The starting design is a nanobody modelled against the bacterial large ribosomal subunit protein uL18, which it meets mainly through its framework and CDR3. All structures and binding effects described here are model predictions, and experiments might show otherwise. Numbering is sequential along each chain.

Target: MATARDRKRKKIRAKISGTSTRPRLSVFKSNTAIYAQLIDDEKASTLVSASGSDAGKVGQEIAKKAIAKKINKIVFDRGGYIYTGKILALAEGARKAGLKF

Starting nanobody: QVQLVESGGGLVQTGDSLRLSCAASGRTSSIKAMGWFRQAPGKERELVAAIGRSGRSTYYADFAKGRFTISRDNAKNMLYLRMSSLKPEDTAVYYCAATTTDDDDDLFGPYDYWGQGTQVTVSS

This is the structural model for those sequences.
């Protein structure tokens, strides 16, 4: 029988980590490119990925790949970046193309 | 649902001050952090300033420090940005944004709700 703490911990993990039906959108920014991955943390696997120099297009691309796999809800992981500039552009591009977060 | 409506933009001259306002309506009790973003033509939208639900946590981009002041009035569901010493490079559409996440003081996560924007033009 699960304790109240165990239920709270499991509930918190569901909000933070990614699953096969609501994977984690992980982002990384280098000097020349931005990278995105949709990750199933339960299976430790990347479901789809995209990268490029145009953050908005990368967001659109990852979203289209996700929707092709019937994934439209995700958890956004800003990876320690502030929601501004290219990180914002990627995330909003993904939202425009149909991802919900 | 949350709706955000900005006002107070306009054409001003270098050195002028301007106060932007943002009225929130709808499920305003769910609003956590709020922020001001701006977007100049051909540029990416960038965070200008953000403020937590209590008003105690604030963030300012480097270009805004010392010139801009963010504040909020939760009783009136208003967000403000006082901008002083305006420069031509401050010319942009300014957007009000709000998040409804569980973290009251997460100023740096995704924002869920956006206004339509208000144009600020600073002439030289």
């Amino acid at each position: 029988m699960a304790t109240a703490r165990d239920r709270k911990r499991k509930k918190i993990r569901a909000k933070i980590s990614g699953t096969s039906t609501r994977p984690r959108l992980s982002v990384f920014k280098s000097n020349t490119a931005i990278y995105a991955q949709l990750i199933d943390d339960e299976k430790a696997s990347t479901l789809v990925s995209a990268s490029g120099s145009d953050a908005g297009k990368v967001g659109q691309e990852i979203a289209k790949k996700a929707i092709a796999k019937k994934i439209n809800k995700i958890v956004f992981d800003r990876g320690g970046y502030i929601y501004t500039g290219k990180i914002l552009a990627l995330a909003e591009g993904a939202r425009k193309a149909g991802l919900k977060f | 649902q949350v709706q955000l409506v900005e006002s107070g933009g306009g054409l001003v001259q270098t050195g002028d001050s301007l106060r932007l306002s943002c009225a929130a309506s709808g499920r305003t009790s769910s609003i956590k952090a709020m922020g001001w973003f701006r977007q100049a033509p051909g540029k990416e939208r960038e965070l200008v300033a953000a403020i937590g639900r209590s008003g105690r946590s604030t963030y300012y981009a480097d270009f805004a420090k010392g010139r801009f002041t963010i504040s909020r009035d939760n009783a009136k569901n208003m967000l403000y940005l006082r901008m002083s010493s305006l420069k031509p490079e401050d010319t942009a559409v300014y957007y009000c944004a709000a998040t409804t996440t569980d973290d009251d003081d997460d100023l740096f996560g995704p924002y869920d709700y956006w206004g339509q924007g208000t144009q600020v033009t600073v002439s030289s």

The framework residues F37, R45 and W114 rest on the target's helical L88, while E44 forms a salt bridge with its K86. The backbones of the binder's R45 and L47 hydrogen-bond to the target's G85 and T84. CDR2 touches the neighbouring loop, and CDR3 extends from the target's R78 to its helical R95. Each step mutates the current lead, initially this design.

The first step, P110Y in CDR3, is expected to give a much weaker binder. The proline lies against the target's F76 and Y83, whereas the tyrosine variant has no reliable pose. A compact, rigid ring may suit this spot better than a large aromatic.

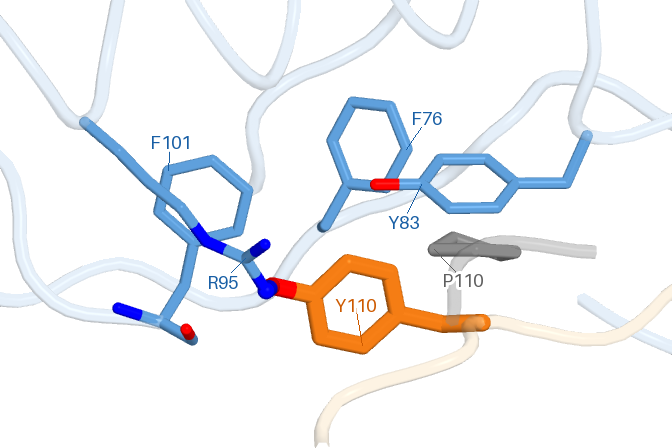
P110Y beside target F76, Y83, R95 and F101, with the old side chain gray, the new one orange and target residues blue. Here and below, any dashes link polar atoms that lie close in one sampled model; the text follows the consensus of the predictions, so the two can differ.

Y59N in CDR2 is predicted to be very harmful. The tyrosine covers the target's I82, a nonpolar contact that a short amide probably cannot replace, and the complex becomes uncertain.

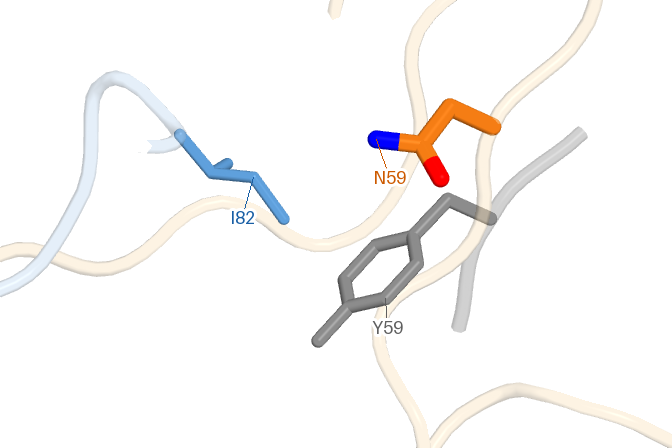
Y59N beside target I82.

D102P+D106S+P110T+Y111K is expected to hurt badly, leaving no dependable placement. It removes the binder's D106 salt bridge to target R78 and the P110 ring, and alters Y111, whose backbone bonds to target R95. D102 has no steady contact, but the individual costs cannot be separated.

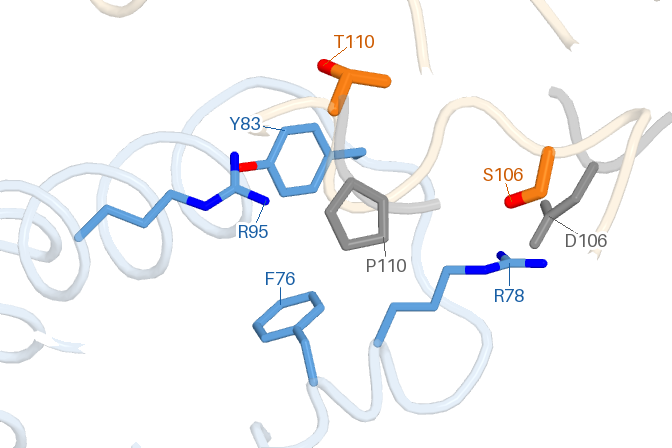
P110T and D106S overlaid on the earlier pose, near target F76, R78, Y83 and R95.

Y111D alone is also predicted to be very harmful, with no clear pose. Aspartate could still make the backbone bond to the target's R95, so the ring may matter for shaping CDR3 or covering nearby surface.

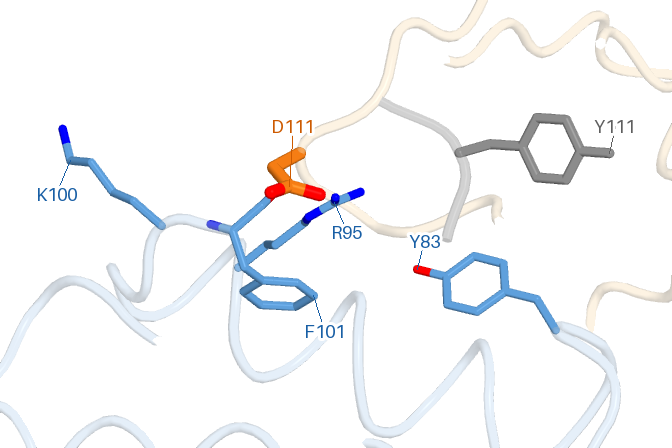
Y111D overlaid on the earlier pose, near target Y83, R95, K100 and F101.

With Y59M+D106W+F108W+G109I, a far weaker binder is expected, and its position is unresolved. The binder's Y59 and F108, which both touch target I82, change together, while bulky groups replace the salt-bridging D106 and the tiny G109. Crowding is one possible cause.

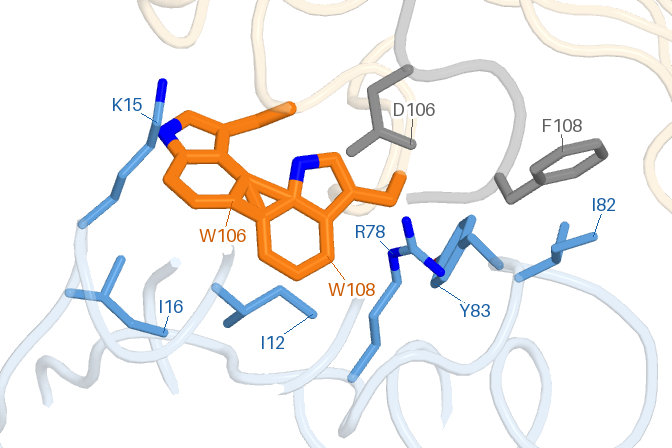
F108W and D106W near target I12, K15, I16, R78, I82 and Y83.

D106L+G109Y+Y111R is expected to hurt greatly, and no convincing complex emerges. It removes the charge partner of the target's R78, enlarges a glycine that grazes target R78 and Y83, and brings a positive charge near target R95. Any of these could contribute.

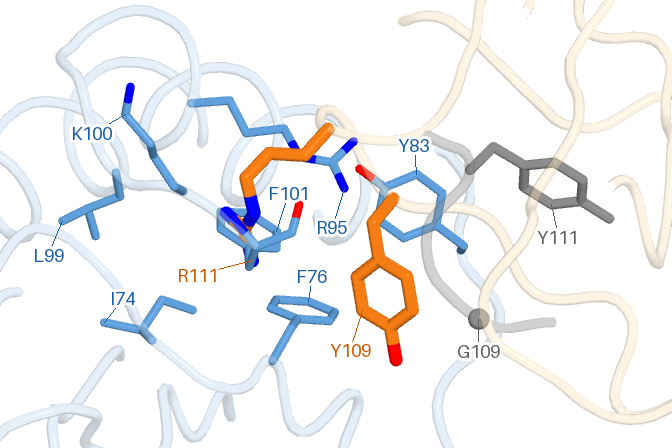
Y111R and G109Y overlaid on the earlier pose, near target I74, F76, Y83, R95, L99, K100 and F101.

D106Y+F108I+G109Y+P110N is predicted to be highly harmful. It rewrites the stretch facing the target's F76, R78, I82 and Y83, and without a trustworthy pose no single mutation can be blamed.

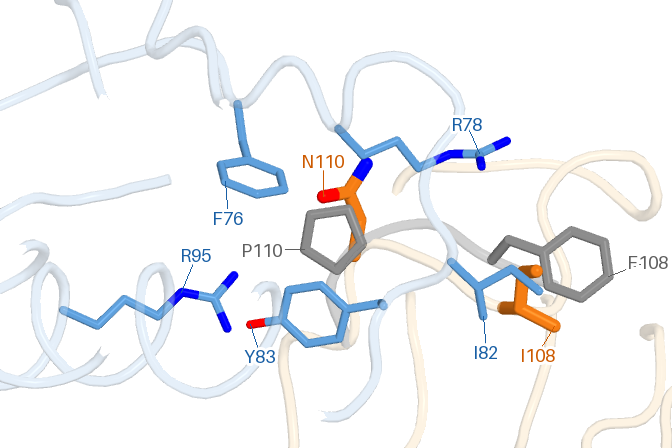
P110N and F108I overlaid on the earlier pose, near target F76, R78, I82 and Y83.

F108Q is expected to make a much weaker binder. The phenylalanine leans on the target's I82 and pairs, backbone to backbone, with its Y83. The glutamine variant finds no settled pose, perhaps because nothing else in this CDR3 replaces the nonpolar contact.

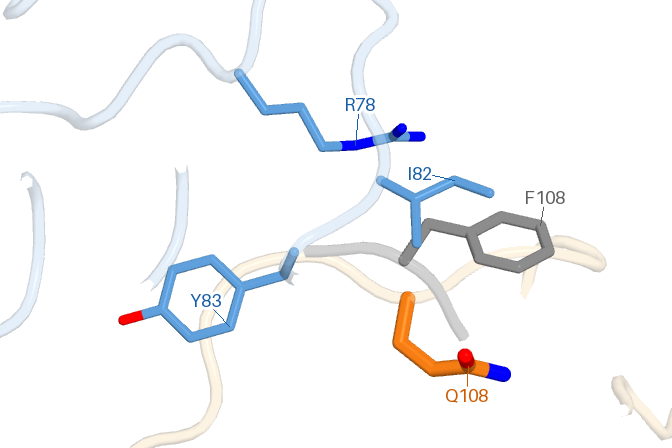
F108Q overlaid on the earlier pose, near target R78, I82 and Y83.

D112F is predicted to be helpful and becomes the current lead. A salt bridge with the target's R95 gives way to packing against R95 and target F101, plausibly because an aromatic ring suits both an arginine's flat face and another ring. The binder's Y111 trades its bond to R95 for contact with target Y83, and the G109 backbone bonds to target R78.

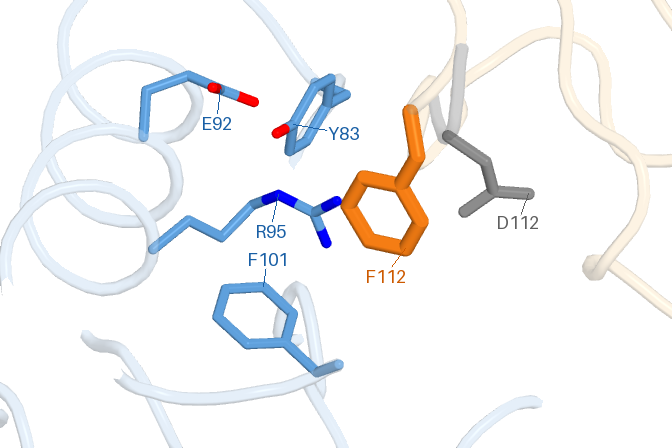
D112F near target Y83, E92, R95 and F101.

D106P is expected to hurt. Proline makes no lasting contact, so the salt bridge to the target's R78 goes, as does the backbone pairing of binder F108 with target Y83. New contacts, from binder F37, D105 and Y111 to target Y83, K8 and R95 respectively, apparently do not compensate.

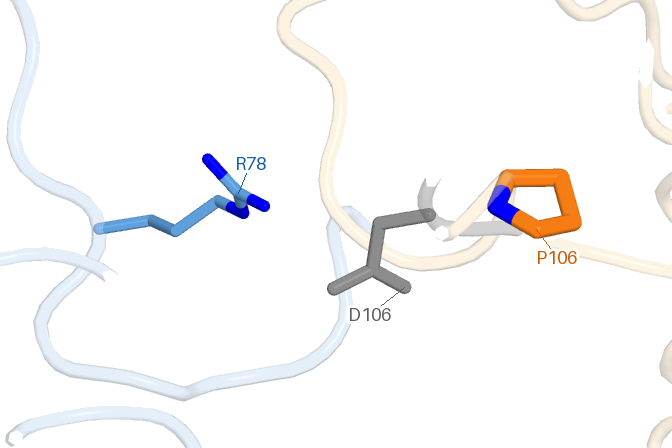
D106P beside target R78.

L107T is expected to give a weaker binder. Neither side chain steadily touches the target, and the binder's F37 even gains contact with target Y83, so the contacts do not explain the result.

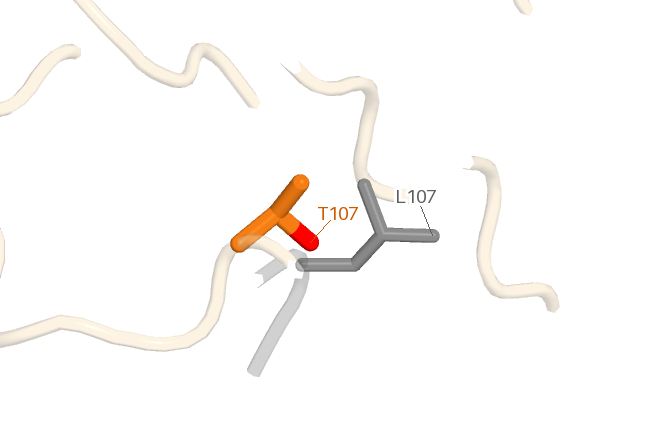
L107T, with no target residue close enough to be drawn.

T101G+D102E+D103Y+F108G is predicted to be helpful and is carried forward. The binder's E102 forms a salt bridge with target R22. Y103, replacing an aspartate that only brushed target K15, lies against target I16, V75 and F76 and bonds to the F76 backbone. G108 gives up target I82 but keeps the pairing with target Y83, F112 reaches target F76, and G101 makes no steady contact. The new contacts may offset the lost ring, though credit belongs to the set.

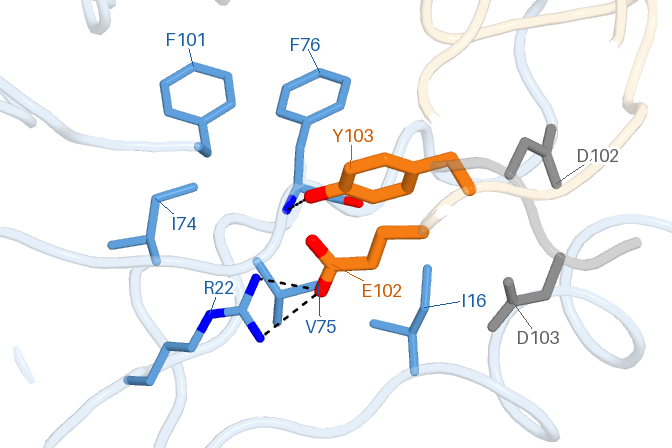
D103Y and D102E, with the old binder overlaid on the new pose, near target I16, R22, I74, V75, F76 and F101.

D106P+L107T+F112E is expected to yield a stronger binder and takes over as the current lead, although its first two mutations were each predicted to be harmful earlier. T107 now touches the target's I82 and pairs with its Y83 backbone, suggesting that CDR3 has slipped by one residue. Binder P110 gains target F101, and Y111 again bonds to target R95. Against this, P106 loses the salt bridge to target R78, E112 only skims R95, and binder E102 and Y103 release target R22, I16 and V75. The earlier removal of the F108 ring may have allowed T107 to move in.

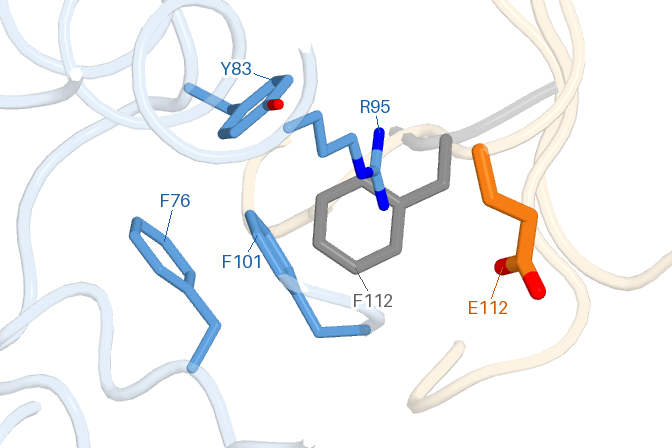
F112E near target F76, Y83, R95 and F101.

G108R is predicted to be harmful. Where glycine lightly touches the target's R78 and Y83, arginine presses against R78, and the like charges probably repel.

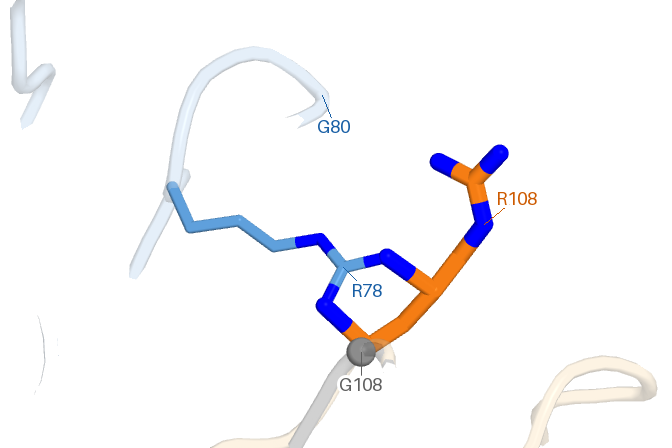
G108R near target R78 and G80.

G109R is expected to hurt as well. The arginine adds only a glancing contact with target F101 to the existing one with target Y83, while the binder's W114 comes off target L88. The long side chain may disturb how the framework sits.

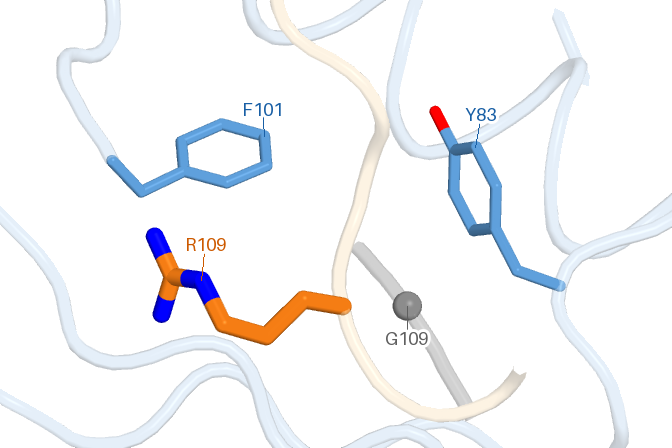
G109R near target Y83 and F101.

For E102Q+Y111D+E112T, a much weaker binder is expected, with no credible pose. The binder's two glutamates make little contact, whereas Y111 rests on target Y83 and bonds to target R95. Y111D, already predicted to be very harmful alone, is the likeliest cause.

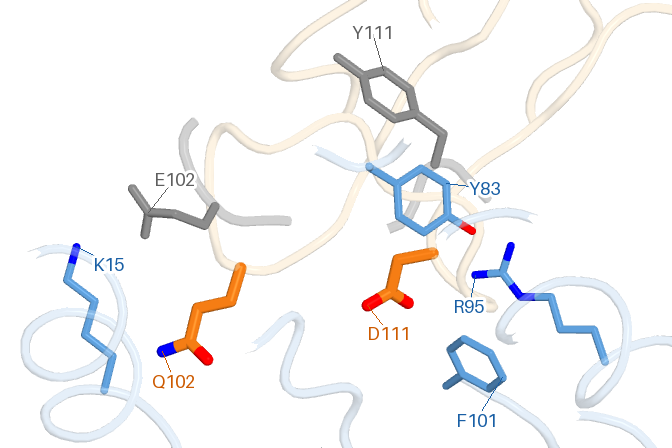
Y111D and E102Q overlaid on the earlier pose, near target K15, Y83, R95 and F101.

G109T is expected to help and becomes the current lead. Threonine keeps a light touch on the target's Y83 and adds one on its R78, too little to explain the gain. A small branched residue may steady the loop without the bulk or charge of arginine.

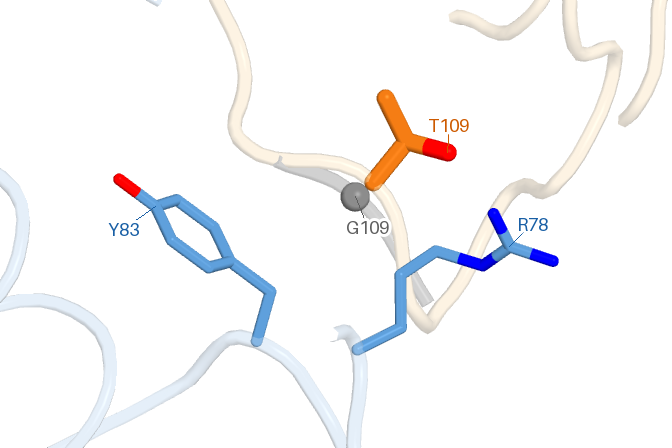
G109T near target R78 and Y83.

Y59D+G108N+T109R is predicted to be very harmful, and the pose becomes uncertain. It takes the tyrosine off the target's I82, enlarges a glycine close to target F76, R78, Y81 and Y83, and returns arginine to binder position 109. The first and third resemble earlier unfavorable mutations, but their shares are unknown.

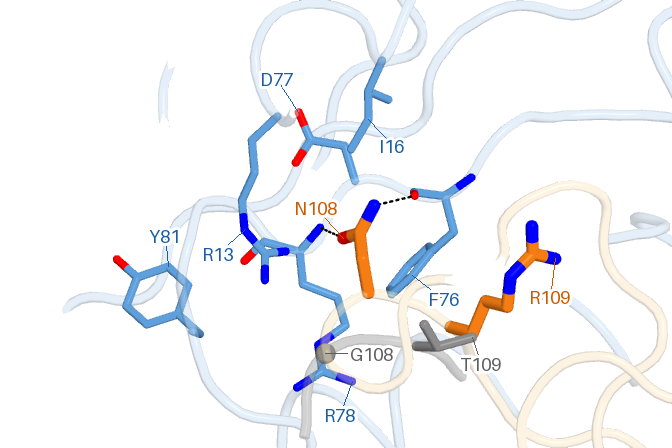
G108N and T109R near target R13, I16, F76, D77, R78 and Y81.

The best design overall is the lead that gained G109T. It carries T101G+D102E+D103Y+D106P+L107T+F108G+G109T+D112E relative to the start and is expected to be a much stronger binder, with a confidently modelled interface in which its D105 forms the salt bridge to target R78.

Final nanobody: QVQLVESGGGLVQTGDSLRLSCAASGRTSSIKAMGWFRQAPGKERELVAAIGRSGRSTYYADFAKGRFTISRDNAKNMLYLRMSSLKPEDTAVYYCAATTGEYDDPTGTPYEYWGQGTQVTVSS

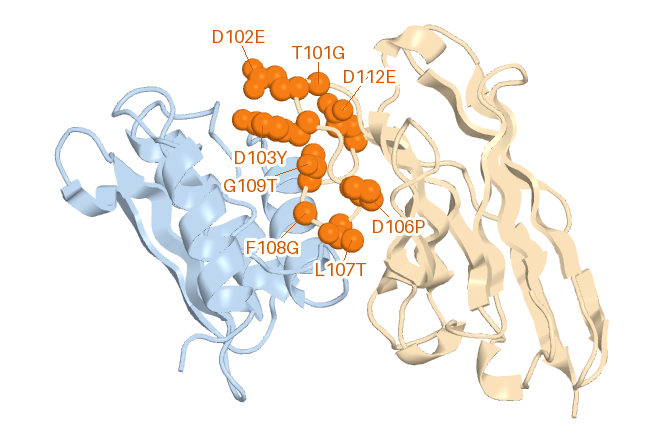
The final complex, with the target pale blue, the binder pale orange and side chains that differ from the start as orange spheres.

The predictions favor a binder that covers the target's I82 and Y83 and their nonpolar neighbours. Binder Y59 suits target I82, the compact P110 fits against target F76, Y83 and F101, and the aromatic Y111 rests on Y83 while its backbone bonds to target R95. CDR3 should also offer packing on I82 and a backbone partner for Y83, both supplied here by T107, and an acidic group for target R78, here D105. The framework contacts persist, though they were never mutated: binder F37, R45 and W114 on target L88, E44 with target K86, and backbone bonds to target T84 and G85.

In the final loop, the predictions favor small, uncharged residues at binder positions 108 and 109, while position 112 accommodates either an aromatic or an acid, depending on its surroundings. They disfavor arginine at 108 or 109, a large ring at 110, and short polar replacements for Y59 or Y111. Mutations at 106 to 108 are best judged together, since one predicted to be harmful alone can belong to a helpful combination.